A tryptophan on one of the target's helices offers a broad aromatic surface at this binding site, with a second tryptophan and several charged side chains nearby. The target is a response regulatory domain-containing protein from Actinomycetota, and the binder is a 76-residue minibinder.

Target sequence: MTGQAKKILVFSHKAAVRDSIINAVGRRPATDLGKVTYVEADNVADVIAEMDSGEIDLGIFDGEAQPTGGMGLTRQLKHELDDCPPIVVAVRRRDDQWLATWSQAEAVLVHPLDPLTAAETVADVLRNTGVAVPGGLGR

Starting binder: SGVSPAARAKALREAEIFVDQAFREGREAGQLDEAPRRVRSMAEHFVKFHRRIPAGEKEYLRRVFRERIDRHVAAQ

The predicted pose of the binder on its target:
């Protein structure tokens, strides 16, 4: 560990939803990754400002956030940002996973959040980011 | 300040892919009843809040989204 905590942005207009995500993921989602810290946002403008800052390592967006939901916001950020931080979308129902897939989110969480699955999902996404782009397909 | 024809064509192709992919994934997930509402909402967000699409292109893009969504709905 370099000693720098990973910073996770949690977006929902509802504080209870942000709290449930933070509680499920925890402060150390995996022992090999070190601690994470959380930044909360309750509106689209603040999410965009944080994702532009270069200081967010991963976003977790409520797919049911109002007025536009985290899935549309995810698609927008993936379209706008060349090096968009990875984004995990939380959905209320398994039947809504298709929208998270369409949004190009790196992973999906389904409510009610299971702490073991939530922590493992976030840890896997964090492990798979920051890899230097090979000279192949322009990645 | 004009937008090149090539850049406009690229943005519009991406908007059409946006809609086609969403309806395809909604169909595969068995969610076609909800897809028109969800895709309209997400398309409106995309147009309204996208910071890199020039303002002059946004009204045309709304029309492209609307027409493409309407085609999918009519085909159902």
């Amino acid at each position: 560990m370099t000693g720098q905590a990973k910073k996770i942005l949690v977006f929902s207009h509802k504080a209870a939803v942000r709290d449930s995500i933070i509680n499920a993921v925890g402060r150390r989602p995996a022992t090999d990754l070190g601690k994470v810290t959380y930044v909360e946002a309750d509106n689209v403008a603040d999410v965009i400002a944080e994702m532009d800052s270069g200081e967010i390592d991963l976003g977790i967006f409520d797919g049911e956030a109002q007025p536009t939901g985290g899935m549309g916001l995810t698609r927008q950020l993936k379209h706008e940002l060349d090096d968009c931080p990875p984004i995990v979308v939380a959905v209320r129902r398994r039947d809504d996973q298709w929208l998270a897939t369409w949004s190009q989110a790196e992973a999906v969480l389904v409510h009610p959040l299971d702490p073991l699955t939530a922590a493992e999902t976030v840890a896997d996404v964090l492990r798979n980011t920051g890899v230097a782009v090979p000279g192949g397909l322009g990645r | 300040s004009g937008v090149s024809p090539a850049a406009r064509a690229k943005a519009l192709r991406e908007a059409e892919i946006f809609v086609d992919q969403a309806f395809r994934e909604g169909r595969e997930a068995g969610q076609l009843d909800e897809a028109p509402r969800r895709v309209r909402s997400m398309a409106e967000h995309f147009v309204k809040f996208h910071r890199r699409i020039p303002a002059g292109e946004k009204e045309y893009l709304r029309r492209v989204f609307r027409e493409r969504i309407d085609r999918h709905v009519a085909a159902q």

All structures and binding effects described here are predicted by computation, and none is measured in a laboratory. Every mutation is in the binder, and each mutant is compared with its parent, the best design up to that point.

## Mutant 1: positions 42 and 50

Q: What happens with leucine in place of Met42 and asparagine in place of His50?

A: Predicted binding is essentially unchanged, so the parent stays. On the binder's second helix, Leu42 keeps methionine's contact with target Trp102 but loses Met71 and Leu99. In the following loop, Asn50 gives up a hydrogen bond to target His79, and binder Arg51 loses its salt bridge to target Asp52. The contacts do not explain why these losses are tolerated.

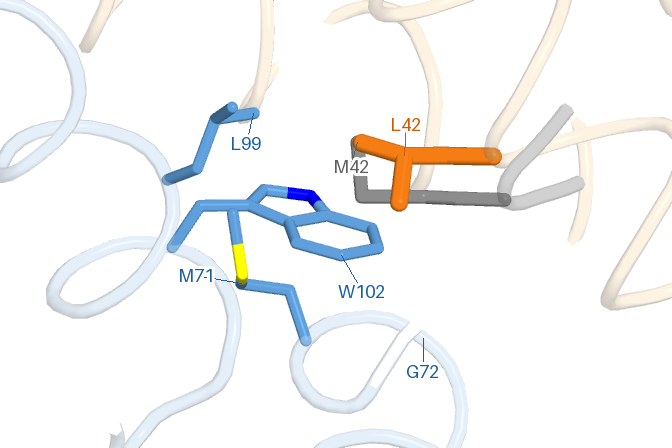
Leucine (new, orange) in place of Met42 (old, gray), with target Met71, Gly72, Leu99 and Trp102 in blue. Throughout, dashed lines are the polar contacts of just the one model drawn; the discussion ignores those that don't recur across predictions.

## Mutant 2: position 51

Q: How does threonine in place of Arg51 fare?

A: Predicted binding is greatly reduced, and the mutation is dropped. The loop arginine lies against target Ile48 and forms salt bridges with Asp52 and Glu80. Short, branched threonine probably lacks the reach for this patch, although the mutant cannot be placed reliably on the target.

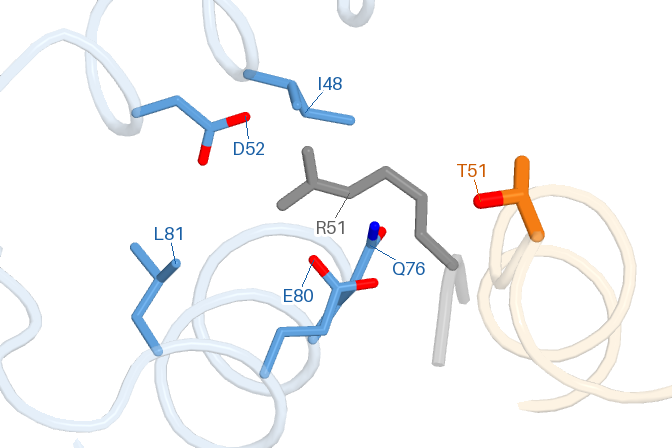
Threonine in place of Arg51, overlaid on the parent's pose beside target Ile48, Asp52 and Glu80.

## Mutant 3: position 31

Q: What does tyrosine in place of Gln31 do?

A: It is predicted to weaken binding and is not kept. Gln31, in the loop between the binder's helices, rests against target Asp95 and Trp98. The mutant's binding position is uncertain, leaving no dependable contacts to explain the loss.

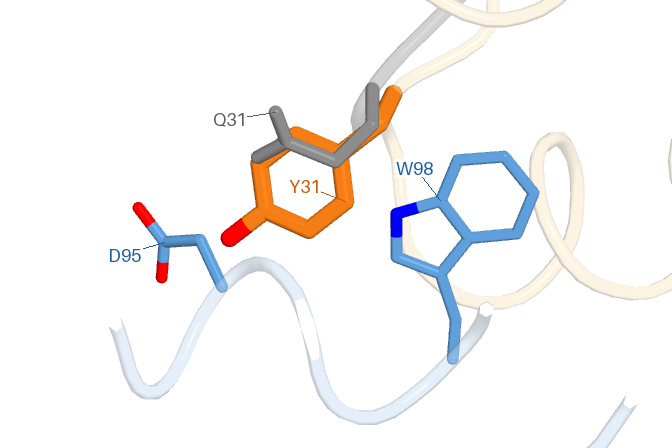
Tyrosine in place of Gln31, near target Asp95 and Trp98.

## Mutant 4: position 31

Q: And serine in place of Gln31?

A: This also scores below the parent, so glutamine stays. Serine may be too short to cover target Asp95 and Trp98, but again the modelled arrangement is unreliable. With both a larger and a smaller residue losing here, excess bulk cannot be the whole explanation.

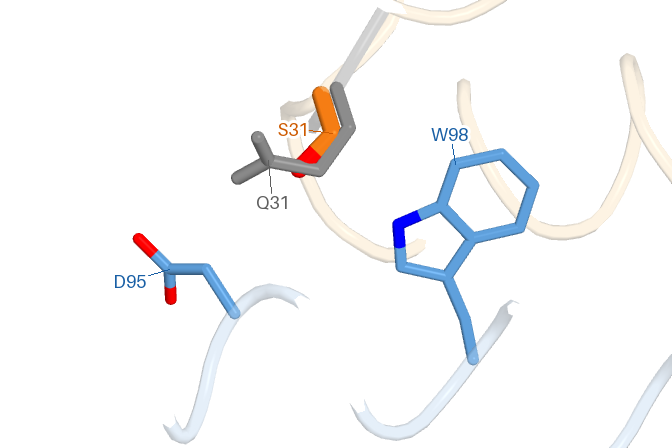
Serine in place of Gln31, near target Asp95 and Trp98.

## Mutant 5: positions 25 and 42

Q: What follows from methionine in place of Glu25 and isoleucine in place of Met42?

A: The modelled interface improves greatly, and this mutant becomes the parent. On the first helix, Met25 contacts target Thr101 and Trp102, whereas glutamate lay against Trp98. Ile42 trades target Met71 and Leu99 for Gly72 while keeping Trp102, and binder Ala35 now meets target Trp98. A better nonpolar fit around Trp102 is a plausible cause, but this comparison cannot separate the two mutations.

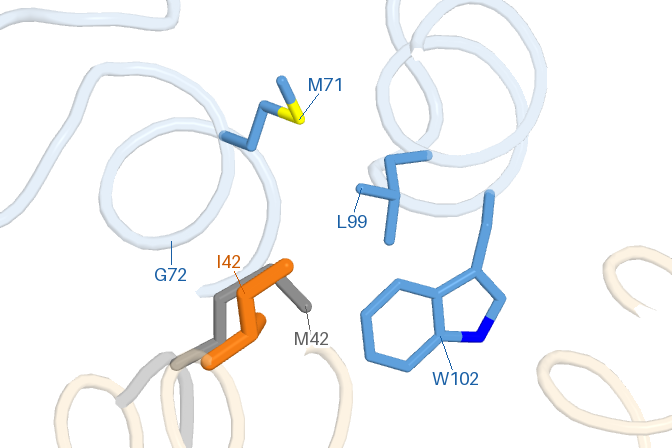
Isoleucine in place of Met42, among target Met71, Gly72, Leu99 and Trp102.

## Mutant 6: positions 18 and 38

Q: What is the effect of leucine in place of Phe18 with asparagine in place of Arg38?

A: The pair is computed to be unfavorable and is dropped. Leu18, on the first helix, still meets target Arg75 and Trp102, though with a smaller side chain. Asn38, on the second, keeps target Leu99 but loses the salt bridge to Asp96. Binder His45, Phe46 and Phe49 also shed contacts. Either mutation could be responsible.

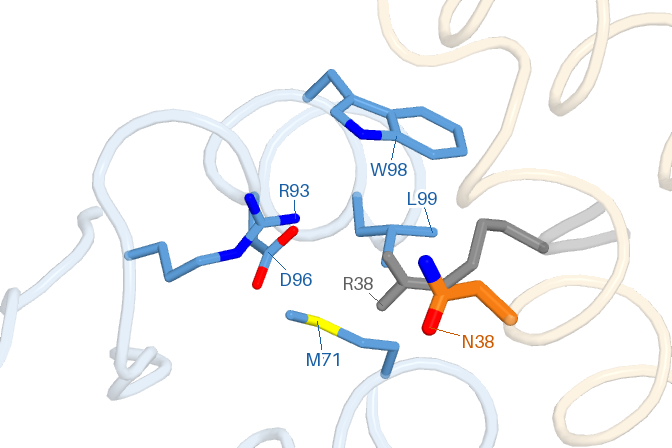
Asparagine in place of Arg38, with target Arg93, Asp96 and Leu99.

## Mutant 7: position 22

Q: How does the design respond to proline in place of Ala22?

A: Predicted binding is improved, and Pro22 is carried forward. Both residues touch target Trp102 from the first helix, but their neighbors rearrange. Binder Ile17 gains contact with target Arg75 and takes over from binder Phe18 a backbone hydrogen bond to Trp102, while binder Gln21 and Ala35 ease away from the tryptophans. Proline usually disrupts helices, yet here a local distortion may seat this one better.

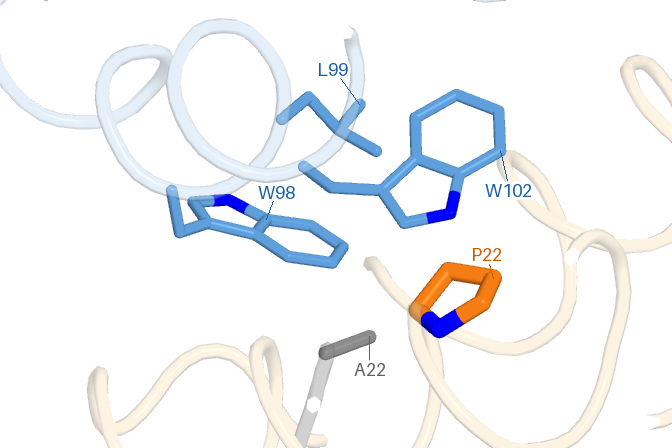
Proline in place of Ala22, beside target Trp98, Leu99 and Trp102.

## Mutant 8: positions 35 and 46

Q: What comes of lysine in place of Ala35 and tyrosine in place of Phe46?

A: The modelled interface deteriorates, and neither second-helix mutation is kept. Ala35 only grazes target Trp98, whereas Lys35 brings a positive charge near target Arg93. Tyr46 lies against target Gln76 and His79, as phenylalanine does. Repulsion may outweigh the contacts that binder Arg38 and Ile42 gain, but the added hydroxyl could also carry a cost.

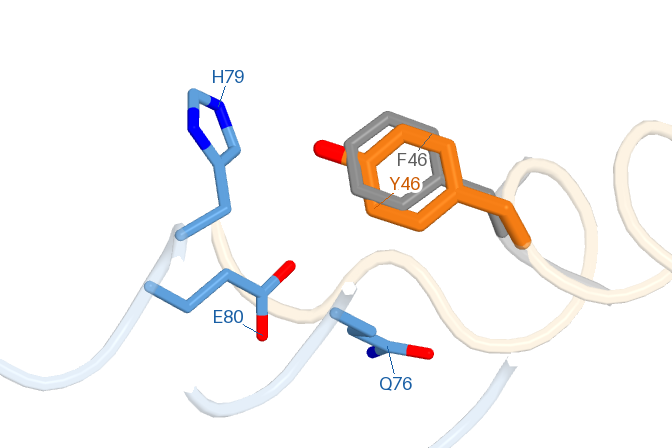
Tyrosine in place of Phe46, with target Gln76, His79 and Glu80.

## Mutant 9: positions 37 and 38

Q: What about glycine in place of Arg37 and lysine in place of Arg38?

A: The mutant scores about level with the parent, which stays. Neither residue at position 37 holds a lasting target contact. Lys38 keeps target Leu99 but lacks the salt bridge to Asp96, suggesting that the bridge is dispensable, at least while a positive charge remains nearby.

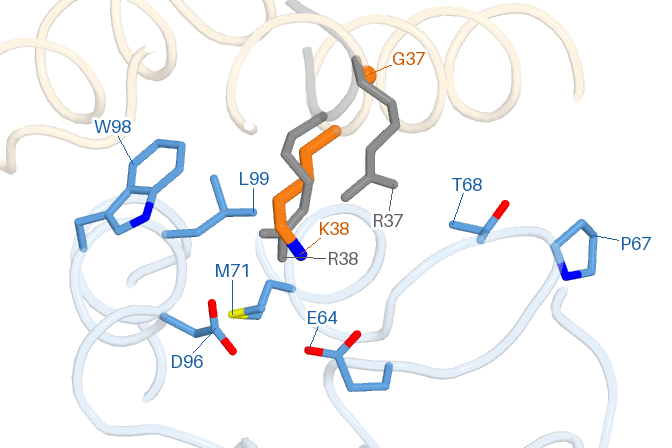
Lysine in place of Arg38 and glycine in place of Arg37, with target Pro67, Asp96 and Leu99.

## Mutant 10: position 37

Q: How does tyrosine in place of Arg37 compare?

A: Predicted binding is about the same, and arginine is retained. Like arginine, the ring finds no steady partner from this second-helix position. Elsewhere, binder Ile42 gains target Gly72, and binder Ser41 loses a hydrogen bond to the backbone of target Pro67.

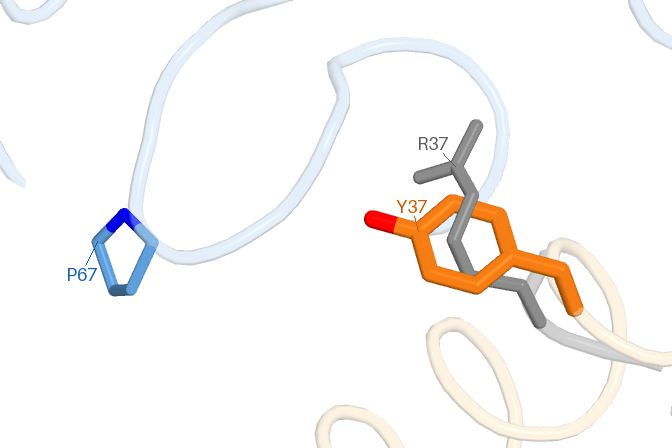
Tyrosine in place of Arg37, with target Pro67.

## Mutant 11: position 17

Q: What happens with arginine in place of Ile17?

A: Predicted binding is reduced, so isoleucine stays. Arginine preserves the contacts with target Arg75 and His79 and the backbone hydrogen bond to Trp102. However, it sets its own positive charge beside Arg75, and that repulsion is the likely cost.

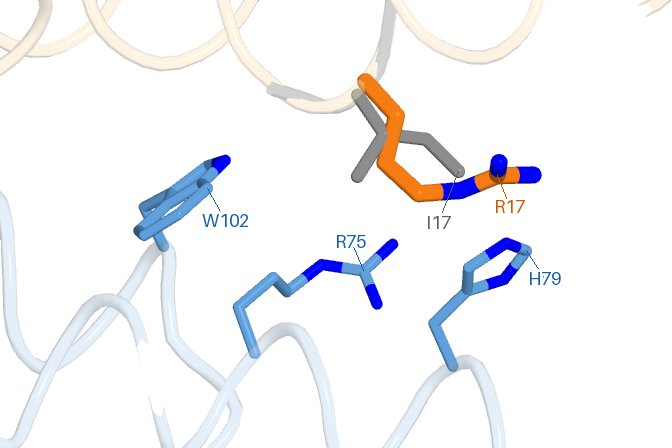
Arginine in place of Ile17, beside target Arg75, His79 and Trp102.

## Mutant 12: positions 17 and 38

Q: How do asparagine in place of Ile17 and tyrosine in place of Arg38 fare together?

A: They score far below the parent and are dropped. Asn17 keeps the backbone hydrogen bond but no longer covers target Arg75 and His79. Tyr38 stays against target Leu99, exchanging the salt bridge for hydrogen bonds to Glu64 and Asp96. The new bonds apparently do not compensate, though each mutation's share of the loss is unknown.

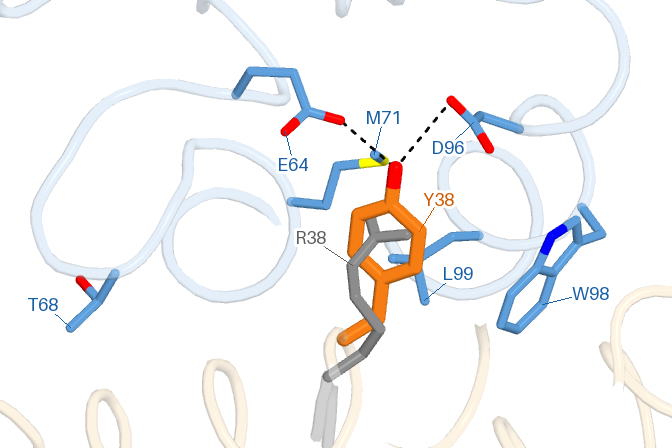
Tyrosine in place of Arg38, near target Glu64, Asp96 and Leu99.

## Mutant 13: positions 17 and 25

Q: What results from glutamine in place of Ile17 and histidine in place of Met25?

A: The combination is predicted to weaken binding, and the parent stands. Gln17 replaces nonpolar contact with hydrogen bonds to target Arg75 and His79. His25 keeps target Trp102 but swaps Thr101 for Trp98. Exposed hydrogen bonds compete with water and may be worth less than isoleucine's packing, although histidine could contribute too.

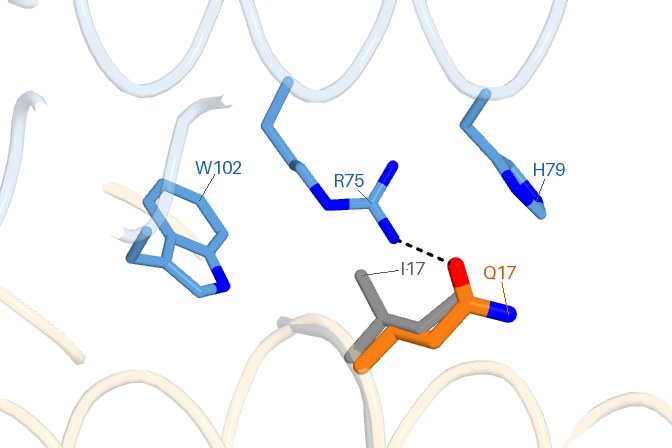
Glutamine in place of Ile17, with target Arg75, His79 and Trp102.

## Mutant 14: positions 21 and 51

Q: What do arginine in place of Gln21 and tyrosine in place of Arg51 do?

A: They are computed to be roughly neutral and are not adopted. On the first helix, Arg21 makes fuller contact with target Trp102 but approaches the like charge of Arg75. Tyr51 loses the salt bridge to target Asp52 while lying against Ile48 and Glu80. Gains and losses may cancel, or each may be small.

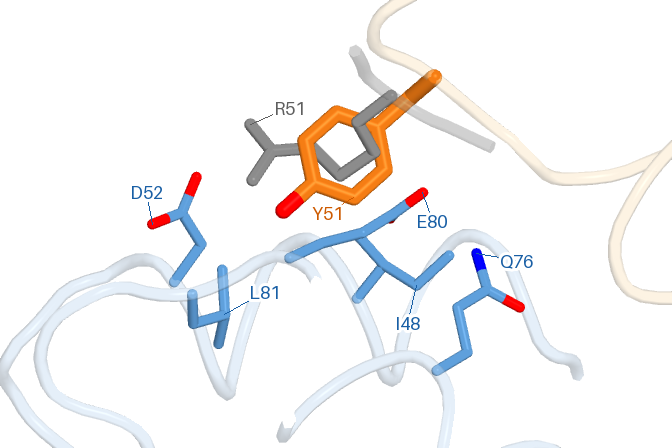
Tyrosine in place of Arg51, near target Ile48, Asp52 and Glu80.

## Mutant 15: position 50

Q: What is the effect of serine in place of His50?

A: It is predicted to strengthen binding, giving a new parent. Serine keeps the hydrogen bond to target Glu80 without histidine's bulk against it. Binder Phe46 now reaches that glutamate, and binder Arg52 adds a backbone hydrogen bond to it. The smaller residue probably lets the loop settle more closely.

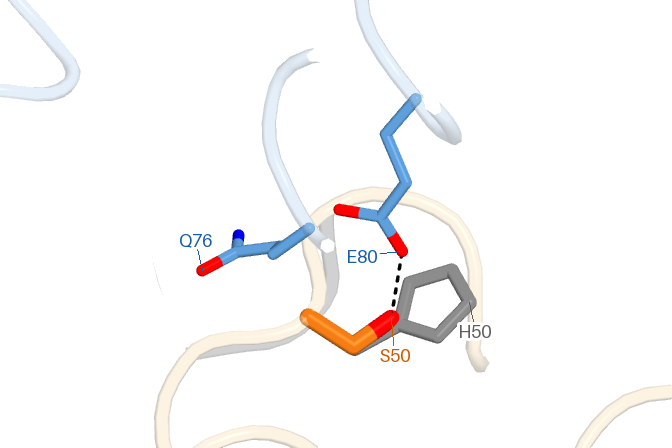
Serine in place of His50, beside target Gln76 and Glu80.

## Mutant 16: position 45

Q: How does serine in place of His45 compare?

A: The modelled interface scores much as before, and histidine stays. From the second helix, His45 touches target Val44, Thr68 and Leu73 and hydrogen-bonds to Thr68 and Gln76. Serine retains only the Thr68 interactions, so the others seem to add little overall.

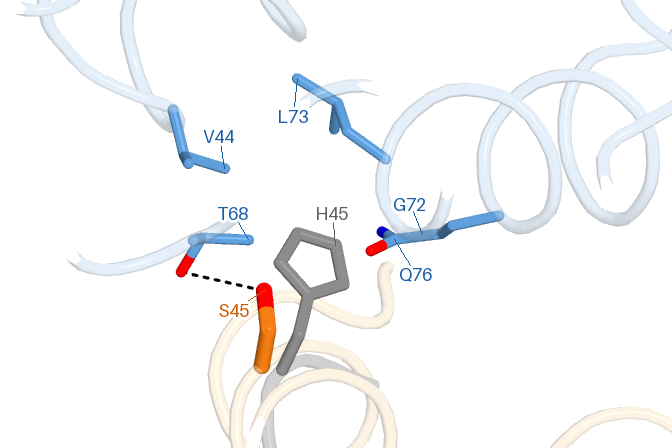
Serine in place of His45, among target Val44, Thr68, Leu73 and Gln76.

## Mutant 17: position 25

Q: What follows from glutamate in place of Met25?

A: Predicted binding is practically unchanged, and the parent keeps methionine. Restoring the starting residue leaves only glancing contact with target Trp98, Thr101 and Trp102, where methionine rests on the latter two. This points to Ile42 as the main source of mutant 5's gain, although the parent has since changed.

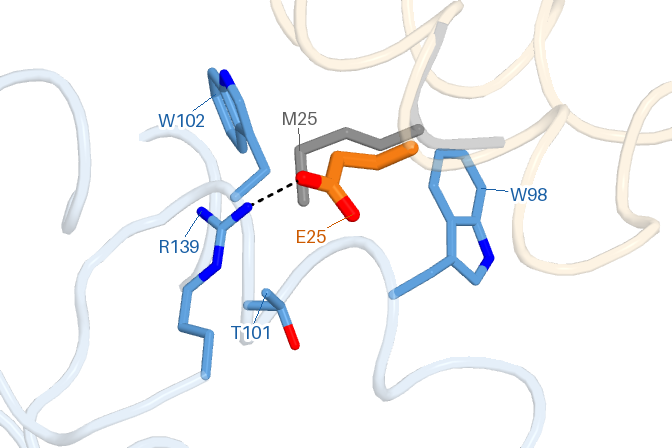
Glutamate in place of Met25, with target Trp98, Thr101 and Trp102.

## Mutant 18: position 51

Q: How does leucine in place of Arg51 fare?

A: It scores close to the parent, which is retained. Leucine loses the salt bridge to target Asp52 but preserves the Ile48 contact and the backbone hydrogen bond to Glu80. Taken with the tyrosine and threonine mutants, this suggests that reaching Ile48 matters more than charge.

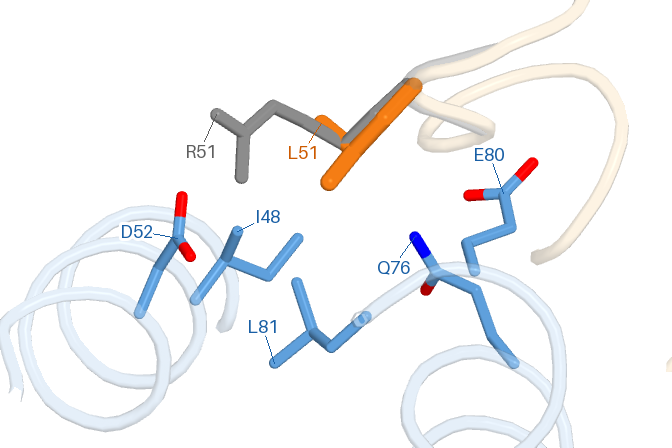
Leucine in place of Arg51, beside target Ile48, Asp52 and Glu80.

## Mutant 19: position 31

Q: What does tyrosine in place of Gln31 do in this parent?

A: It is computed to be about neutral and is not kept. Tyrosine maintains glutamine's contact with target Trp98 and adds packing and a hydrogen bond with Asp95. The same mutation is unfavorable in mutant 3, so the improved interface may be more forgiving.

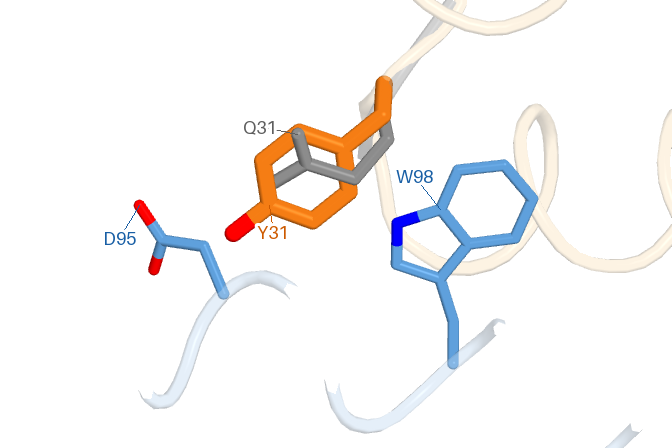
Tyrosine in place of Gln31, with target Asp95 and Trp98.

## What this target wants

The best design is mutant 15, which carries Pro22, Met25, Ile42 and Ser50. It scores far above the start, and its interface is predicted with confidence.

Final binder: SGVSPAARAKALREAEIFVDQPFRMGREAGQLDEAPRRVRSIAEHFVKFSRRIPAGEKEYLRRVFRERIDRHVAAQ

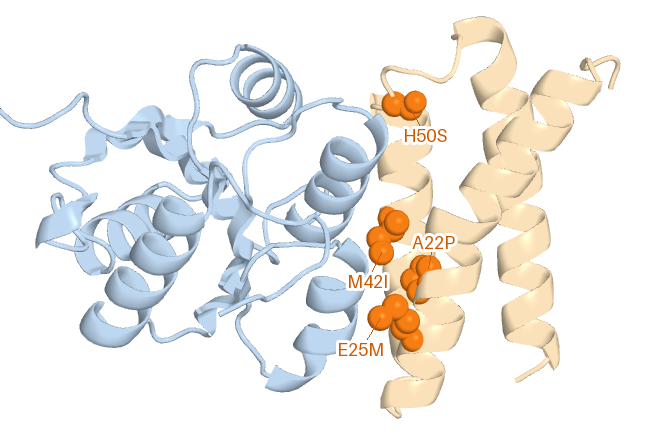
The final complex, with the target pale blue, the binder pale orange and side chains that differ from the start as orange spheres.

The predictions favor nonpolar cover for target Trp102, supplied by binder Phe18, Pro22, Met25 and Ile42, with the best evidence for the proline and isoleucine. Beside target Arg75 and His79, they prefer isoleucine at binder position 17. In the binder loop around target Glu80, they favor a small hydrogen-bonding residue at 50 and a side chain at 51 long enough to reach target Ile48. Arginine or lysine appears to suit binder position 38, near target Asp96.

Binder positions 25, 37 and 45 tolerate some change, while tolerance at 31 depends on the parent. The predictions argue against arginine at 17 and threonine at 51. Less certainly, because these come only in paired mutations, they disfavor asparagine or glutamine at 17, uncharged residues at 38, and lysine at 35 beside target Arg93.